Side-chain changes in a minibinder against HmoA

The target is the heme-degrading monooxygenase HmoA from Thermoactinomycetaceae.

Target sequence: MYVVNNRIDIASPEQLTVLKERFGNSKNSMKQVPGFISFRLLEAEDGSHLVAETTFQEKQNFLDWLQSEHFKHAHGGKSGEESRPNANVSSYFVAVQS

Starting binder sequence: NHHHWSAKQLKQLQEKDQPITIIGMFMIITHMLYADSKNQLAALDAQGLDGDPKVRKRKKELREEIKSLEDKFDELFVQVQKEMKEQKAIAAQ

This is the structural model for those sequences.
Amino acid sequence: MYVVNNRIDIASPEQLTVLKERFGNSKNSMKQVPGFISFRLLEAEDGSHLVAETTFQEKQNFLDWLQSEHFKHAHGGKSGEESRPNANVSSYFVAVQS
Amino acid sequence: NHHHWSAKQLKQLQEKDQPITIIGMFMIITHMLYADSKNQLAALDAQGLDGDPKVRKRKKELREEIKSLEDKFDELFVQVQKEMKEQKAIAAQ
């Protein structure tokens, strides 16, 4: 199994409430993706951040989904501008599970 | 003969090793927020209450957010395309 975590820092209690509602409304939006196992929105006890946890059967399922989304949203134009990835993101293979 | 990695070189290697995973994780969040905004807009459209200024304002906000999320997809896909070409080149011998 392959786990993708995205940390979302919270600046205000209102932002926290809005994000929980939005992810709650869309939590089932990936259920049809091949190899998708689960989505969880984890809230830090101190309210400082959320973690969006997405789990796939294999890393290849995640990469295949990216390719599929790229095909759906592909445009003819090119962007010459380089964008830097956010460091709030991490991925894992499940080493041990009970 | 020692390899010395500057902070800039280490940062560049980390970005090169991570970008597909990082881009893909932003794609997940972007996808979910897009799905929510599209559903909210569809629900307001179905109500047919555009005579209310609050409804018109909310629909405008949702359309602007949807466009912003679509633009974000375009940015992320450019990066994915670059990374996948590089990964294929490395795997080829």

All structures here are computed models of the binder with its target, and all binding outcomes are predictions drawn from them, not measurements.

1. G24Y + D36Y gives a poorer predicted binder than the starting sequence, which remains the reference for comparison. In the binder's first helix, G24 lies near target F62, W65 and L66, while D36 forms a salt bridge with target R22 and a hydrogen bond with N25. The new design cannot be placed reliably, so crowding and loss of charge pairing are only possible explanations.

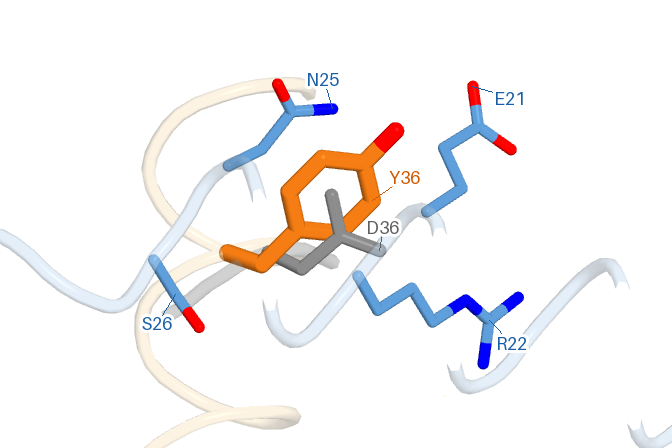
Binder change D36Y beside target E21, R22, N25 and S26, with the old side chain gray, the new one orange and target residues blue. In every panel, a dashed line is a polar contact in that particular model; the discussion ignores those that don't recur across predictions.

2. D74N makes predicted binding much stronger, and this design becomes the reference. In the binder's second helix, the aspartate hydrogen-bonds to target H75, whereas the asparagine rests against target F71. Neighboring binder F73 also gains contact with target W65. The change preserves size and removes a charge, suggesting that a neutral amide better suits this target loop.

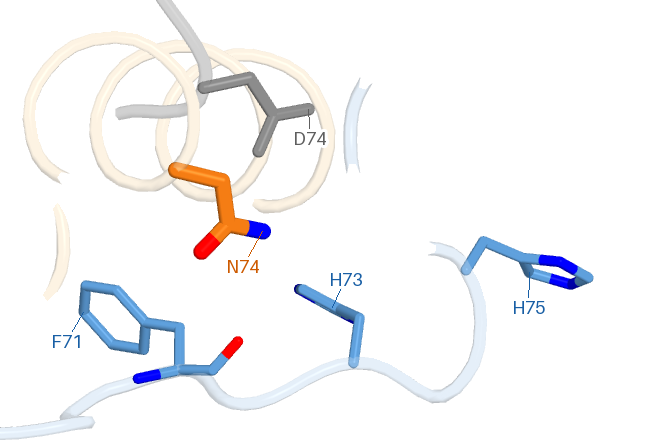
Binder change D74N with target F71, H73 and H75.

3. I22T + E75S scores far below the reference and is dropped. Binder I22 lies against target P85 and V89, and the smaller threonine keeps only V89. Binder H31 also loses its hydrogen bond to the backbone of target S29. Position 75 makes no lasting contact in either form, but the cost cannot be assigned to one change.

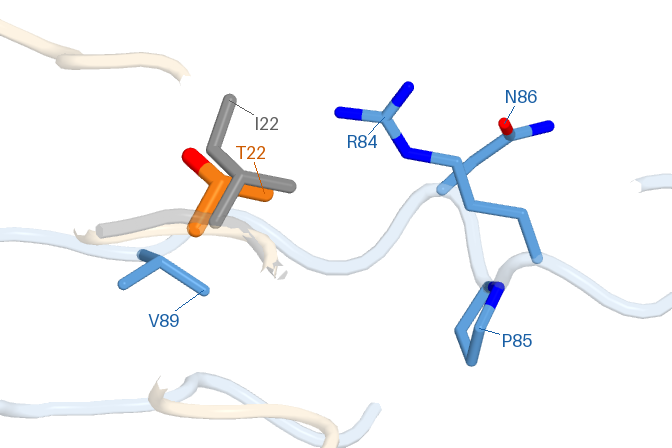
Binder change I22T with target R84, P85, N86 and V89.

4. With N74I, predicted binding is much weaker, so asparagine stays. The contact with target F71 disappears, and the isoleucine only grazes target K78. A branched hydrocarbon apparently fits this site less well than the amide, even with an aromatic ring nearby.

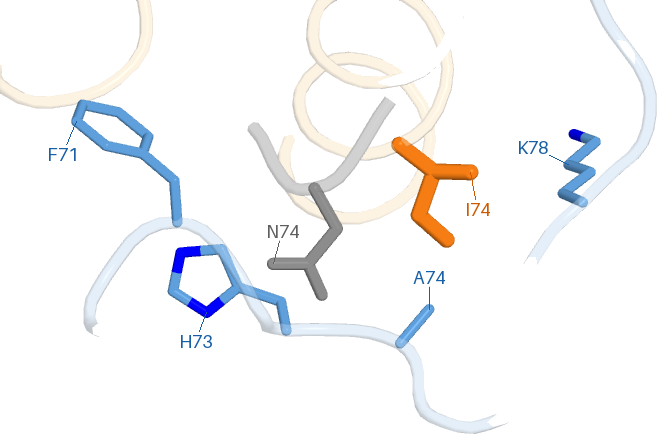
Binder change N74I with target F71, H73, A74 and K78.

5. E75A + F77Y scores below the reference and is set aside. Binder F77 rests against target Q67 and E69, while the tyrosine meets Q67 and K72, hydrogen-bonding to K72 and the Q67 backbone. Binder A75 just brushes target E81. The contacts do not explain the decline, though new hydrogen bonds need not repay the cost of taking polar groups out of water.

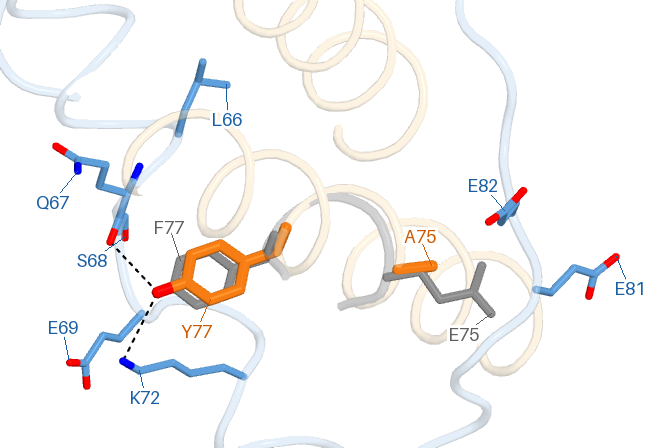
Binder changes E75A + F77Y with target Q67, E69, K72 and E81.

6. M25R yields a poorer predicted binder and is not kept. The first-helix methionine lies on the target's sheet at V4, N6 and V89. Arginine gives up N6 and hydrogen-bonds to target S91 and the V89 backbone, while binder D17 loses its salt bridge with target K59. This partly nonpolar surface may accommodate a neutral chain more readily than a charged one.

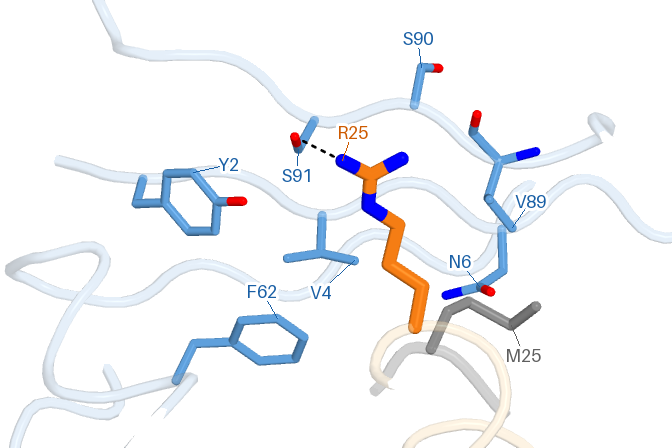
Binder change M25R with target V4, N6, V89, S90 and S91.

7. For E65R + E70I, predicted binding is much weaker, and the reference stands. In the binder's second helix, E65 forms a salt bridge with target R22, and E70 has no regular partner. Arginine would bring like charges together, but the model settles on no trustworthy arrangement, and neither change can be singled out.

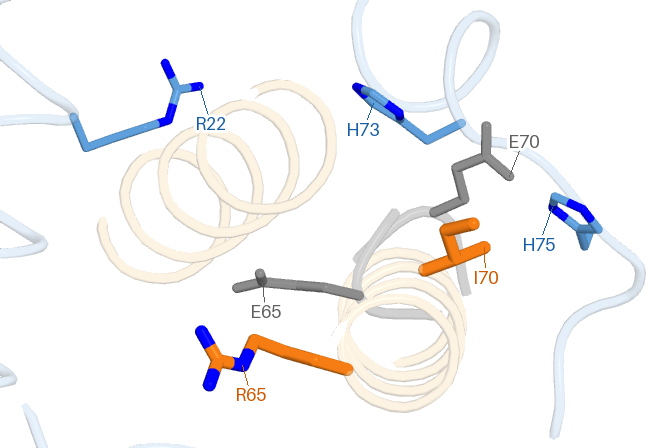
Binder changes E65R + E70I with target R22, H73 and H75.

8. M25T + M32D scores far below the reference and is discarded. Binder M25 covers target V4, N6 and V89, and binder M32 sits among target F23, S26, K27 and F39. The new contacts are unknown because the placement is uncertain. Shortening both chains plausibly removes packing, and aspartate would put a charge in an aromatic pocket.

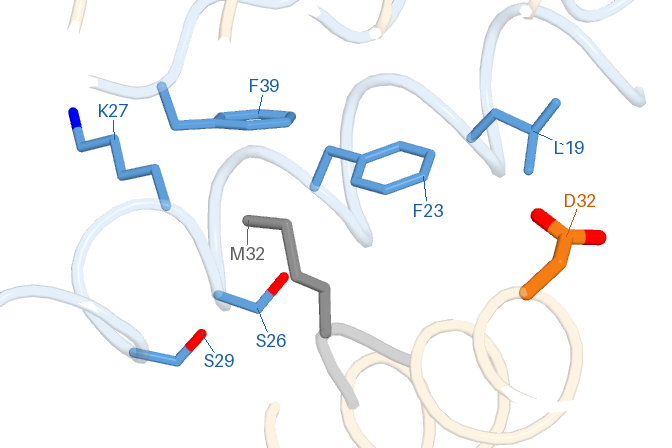
Binder change M32D, laid onto the earlier design's pose, with target F23, S26, K27 and F39.

9. P19I + I29L produces a much better predicted binder, which becomes the reference. Binder I29 touches target F23, and leucine, branching farther from the backbone, reaches target N6 as well. Binder D36 also gains a backbone hydrogen bond to target N25. Position 19 has no consistent contact before or after, although removing proline may steady the first helix. Either change, or both, could account for the gain.

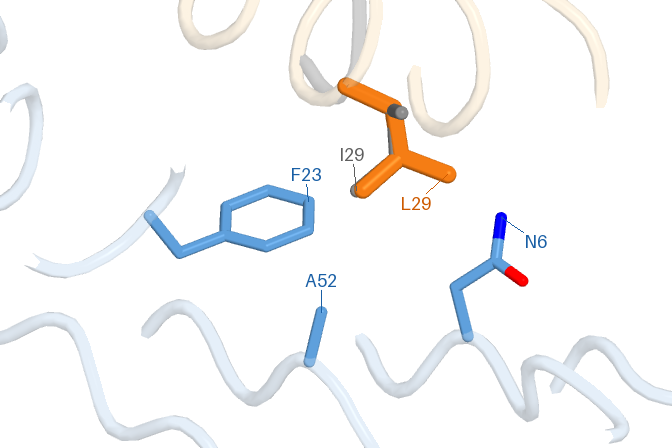
Binder change I29L with target N6, F23 and A52.

10. M32L + D36E makes predicted binding much weaker and is not carried forward. Leucine keeps target F23 and F39 but trades packing against S26 and K27 for M30. Glutamate preserves the salt bridge with target R22 yet loses the hydrogen bonds to N25. Both changes conserve chemical class, so side-chain shape and length probably matter along this target helix.

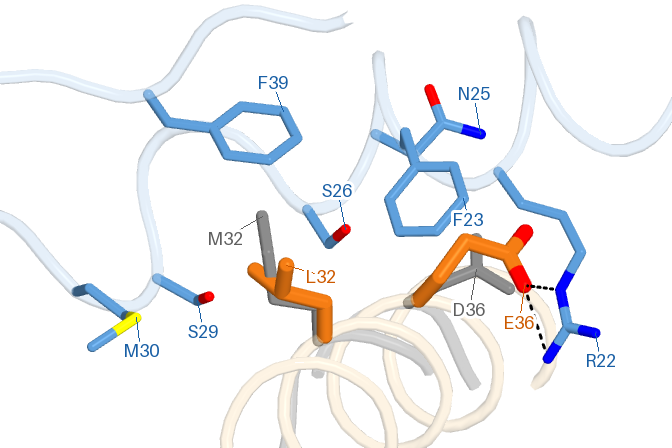
Binder changes M32L + D36E with target R22, F23, N25, S26, M30 and F39.

11. E75S scores about level with the reference, which is retained. The glutamate skims target K78, and the serine makes only glancing contact with the target loop from K78 to E81. This second-helix position seems too loosely engaged for its charge to matter much.

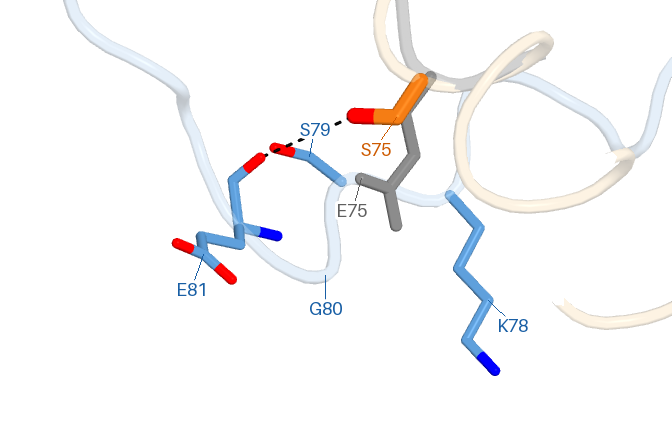
Binder change E75S with target K78, S79, G80 and E81.

12. I22T + Y34H scores above the reference and replaces it. Threonine leaves target V89, keeps P85 and hydrogen-bonds to the N86 backbone, while binder Q18 and I19 gain contacts on the same loop. Histidine rests on target F71 as tyrosine does. The N86 bond is absent in design 3, so the value of threonine may depend on the surrounding sequence, and the share due to Y34H is unresolved.

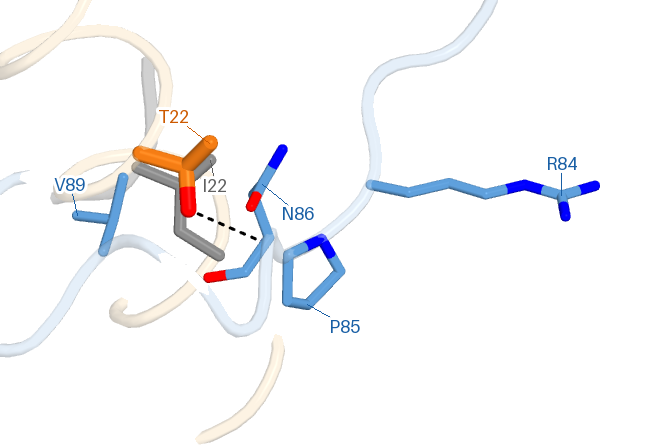
Binder change I22T with target R84, P85, N86 and V89.

13. M32W + D36Y is a much poorer predicted binder and is dropped. Tryptophan keeps the methionine's partners and adds target S29 and M30. Tyrosine lies against target E21, R22 and N25 but loses the R22 salt bridge and the N25 hydrogen bonds. Binder T22 also loses its bond to target N86. The lost polar interactions may outweigh the extra packing, or the larger rings may fit poorly.

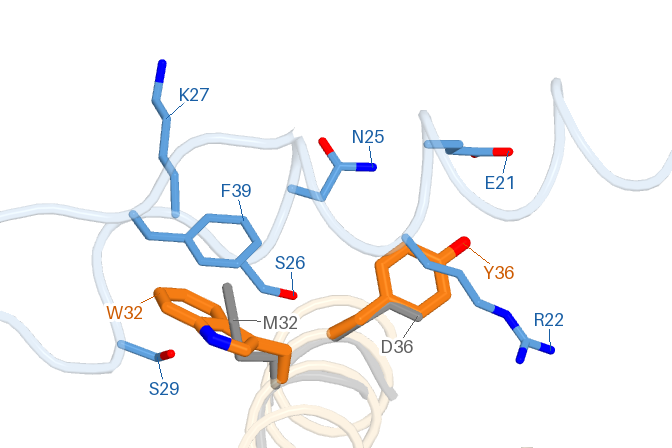
Binder changes M32W + D36Y with target E21, R22, N25, S26, S29 and F39.

14. E15Q + D17N leaves predicted binding essentially unchanged, and the reference stays. Binder position 15 has no persistent partner either way. At position 17, a hydrogen bond to target K59 replaces the salt bridge, suggesting that a neutral polar group can serve this lysine about as well as an acid.

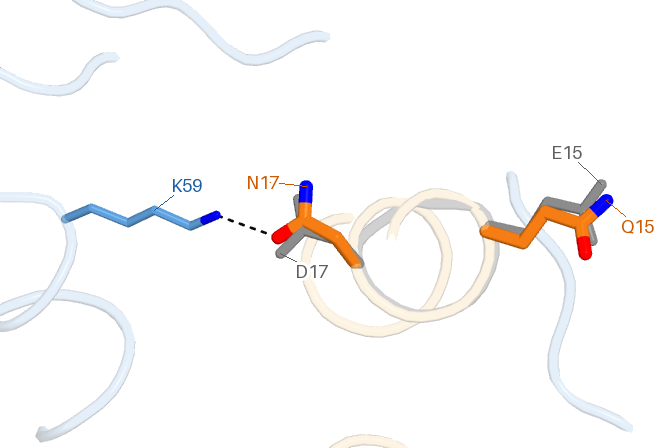
Binder changes E15Q + D17N with target K59.

15. M32Y + Q81Y scores about the same as the reference and is not adopted. Binder Y32 occupies the pocket at target F23 and F39, keeps the backbone hydrogen bond to S26 and adds a hydrogen bond to T54. Binder Y81 loses the glutamine's bond to the backbone of target L66. The pocket appears to admit a ring, though a gain at one position could mask a loss at the other.

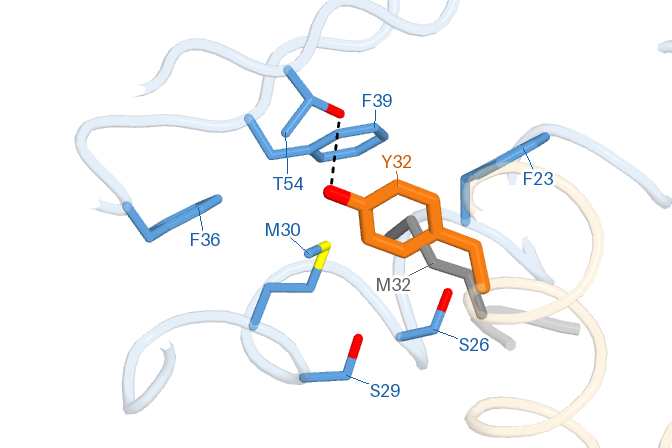
Binder change M32Y with target F23, S26, M30, F39 and T54.

16. With L29Q, predicted binding holds steady, and leucine is retained. Packing against target N6 and F23 gives way to a hydrogen bond with N6. Because the site offers both an amide and an aromatic ring, one kind of interaction may compensate for the other.

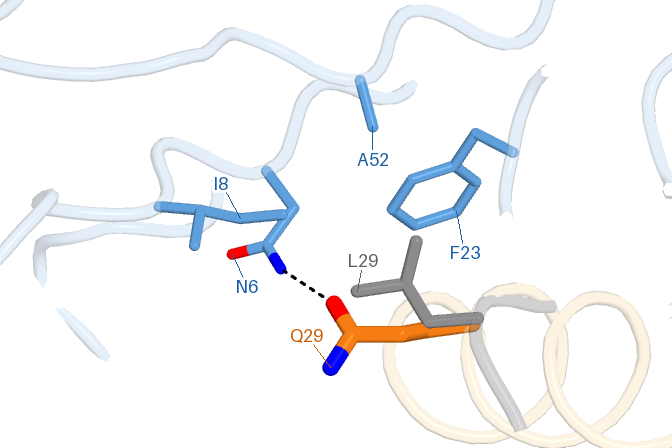
Binder change L29Q with target N6, I8, F23 and A52.

17. E65R + V78L is a comparable predicted binder, leaving the reference in place. Binder R65 puts a positive charge near target R22 in place of the salt bridge. Binder V78 contacts target G77 and S79, whereas leucine only grazes G77. The E65 salt bridge thus looks dispensable here, and repulsion alone is unlikely to explain design 7.

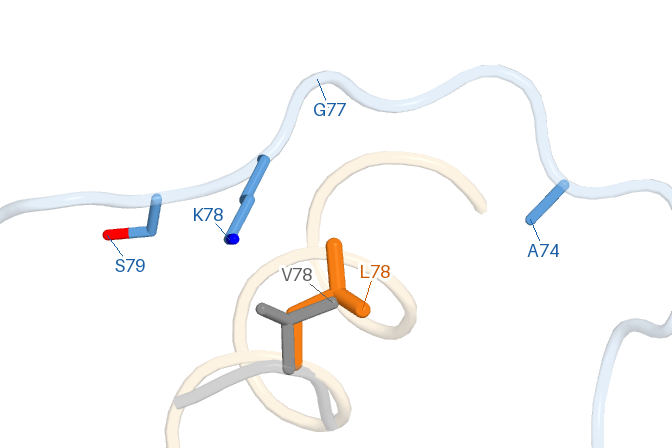
Binder change V78L with target A74, G77, K78 and S79.

18. E15M + T21M weakens predicted binding and is not kept. Binder M15 reaches target P85 from a previously unengaged position, and M21 turns the threonine's faint contacts with target Y2 and F62 into firmer packing. Meanwhile binder T22, M25 and F26 lose contact with target P85, A52 and N86, respectively. The methionines may be displacing neighbors that already fit.

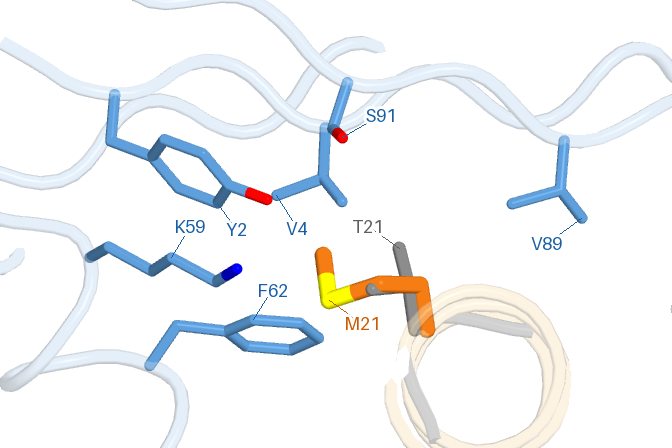
Binder change T21M with target Y2, V4, F62, V89 and S91.

Design 12 is the best overall and a much better predicted binder than the start. It carries P19I + I22T + I29L + Y34H + D74N.

Final sequence: NHHHWSAKQLKQLQEKDQIITTIGMFMILTHMLHADSKNQLAALDAQGLDGDPKVRKRKKELREEIKSLEDKFNELFVQVQKEMKEQKAIAAQ

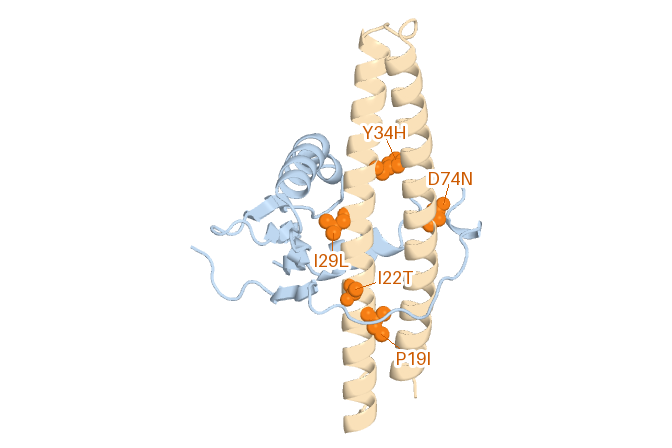
The final complex, with the target pale blue, the binder pale orange and side chains that differ from the start as orange spheres.

The predictions favor a binder whose first helix lays a largely nonpolar face across the target. Binder M25 covers the target's sheet, I28 meets target F56, F62 and W65, and L29 and M32 gather around target F23. Position 29 also accepts glutamine, and position 32 accepts tyrosine, at least alongside Q81Y. Polar contacts flank this face, with binder D36 engaging target R22 and N25, and binder T22 reaching the target N86 backbone in a design that also carries I19, L29 and H34.

On the second helix, the clearest preference is for neutral, polar asparagine at position 74 over aspartate or isoleucine. Binder F73, F77 and M84 supply packing along the target stretch from L63 to A74, while the acids at binder positions 15, 17, 65 and 75 appear replaceable in some settings.

The predictions disfavor arginine at binder position 25. From paired changes, they also caution against aspartate at 32, glutamate or tyrosine at 36, and added bulk at 21 or 24. Extra contacts are no assurance of stronger predicted binding, especially when established ones are lost in exchange.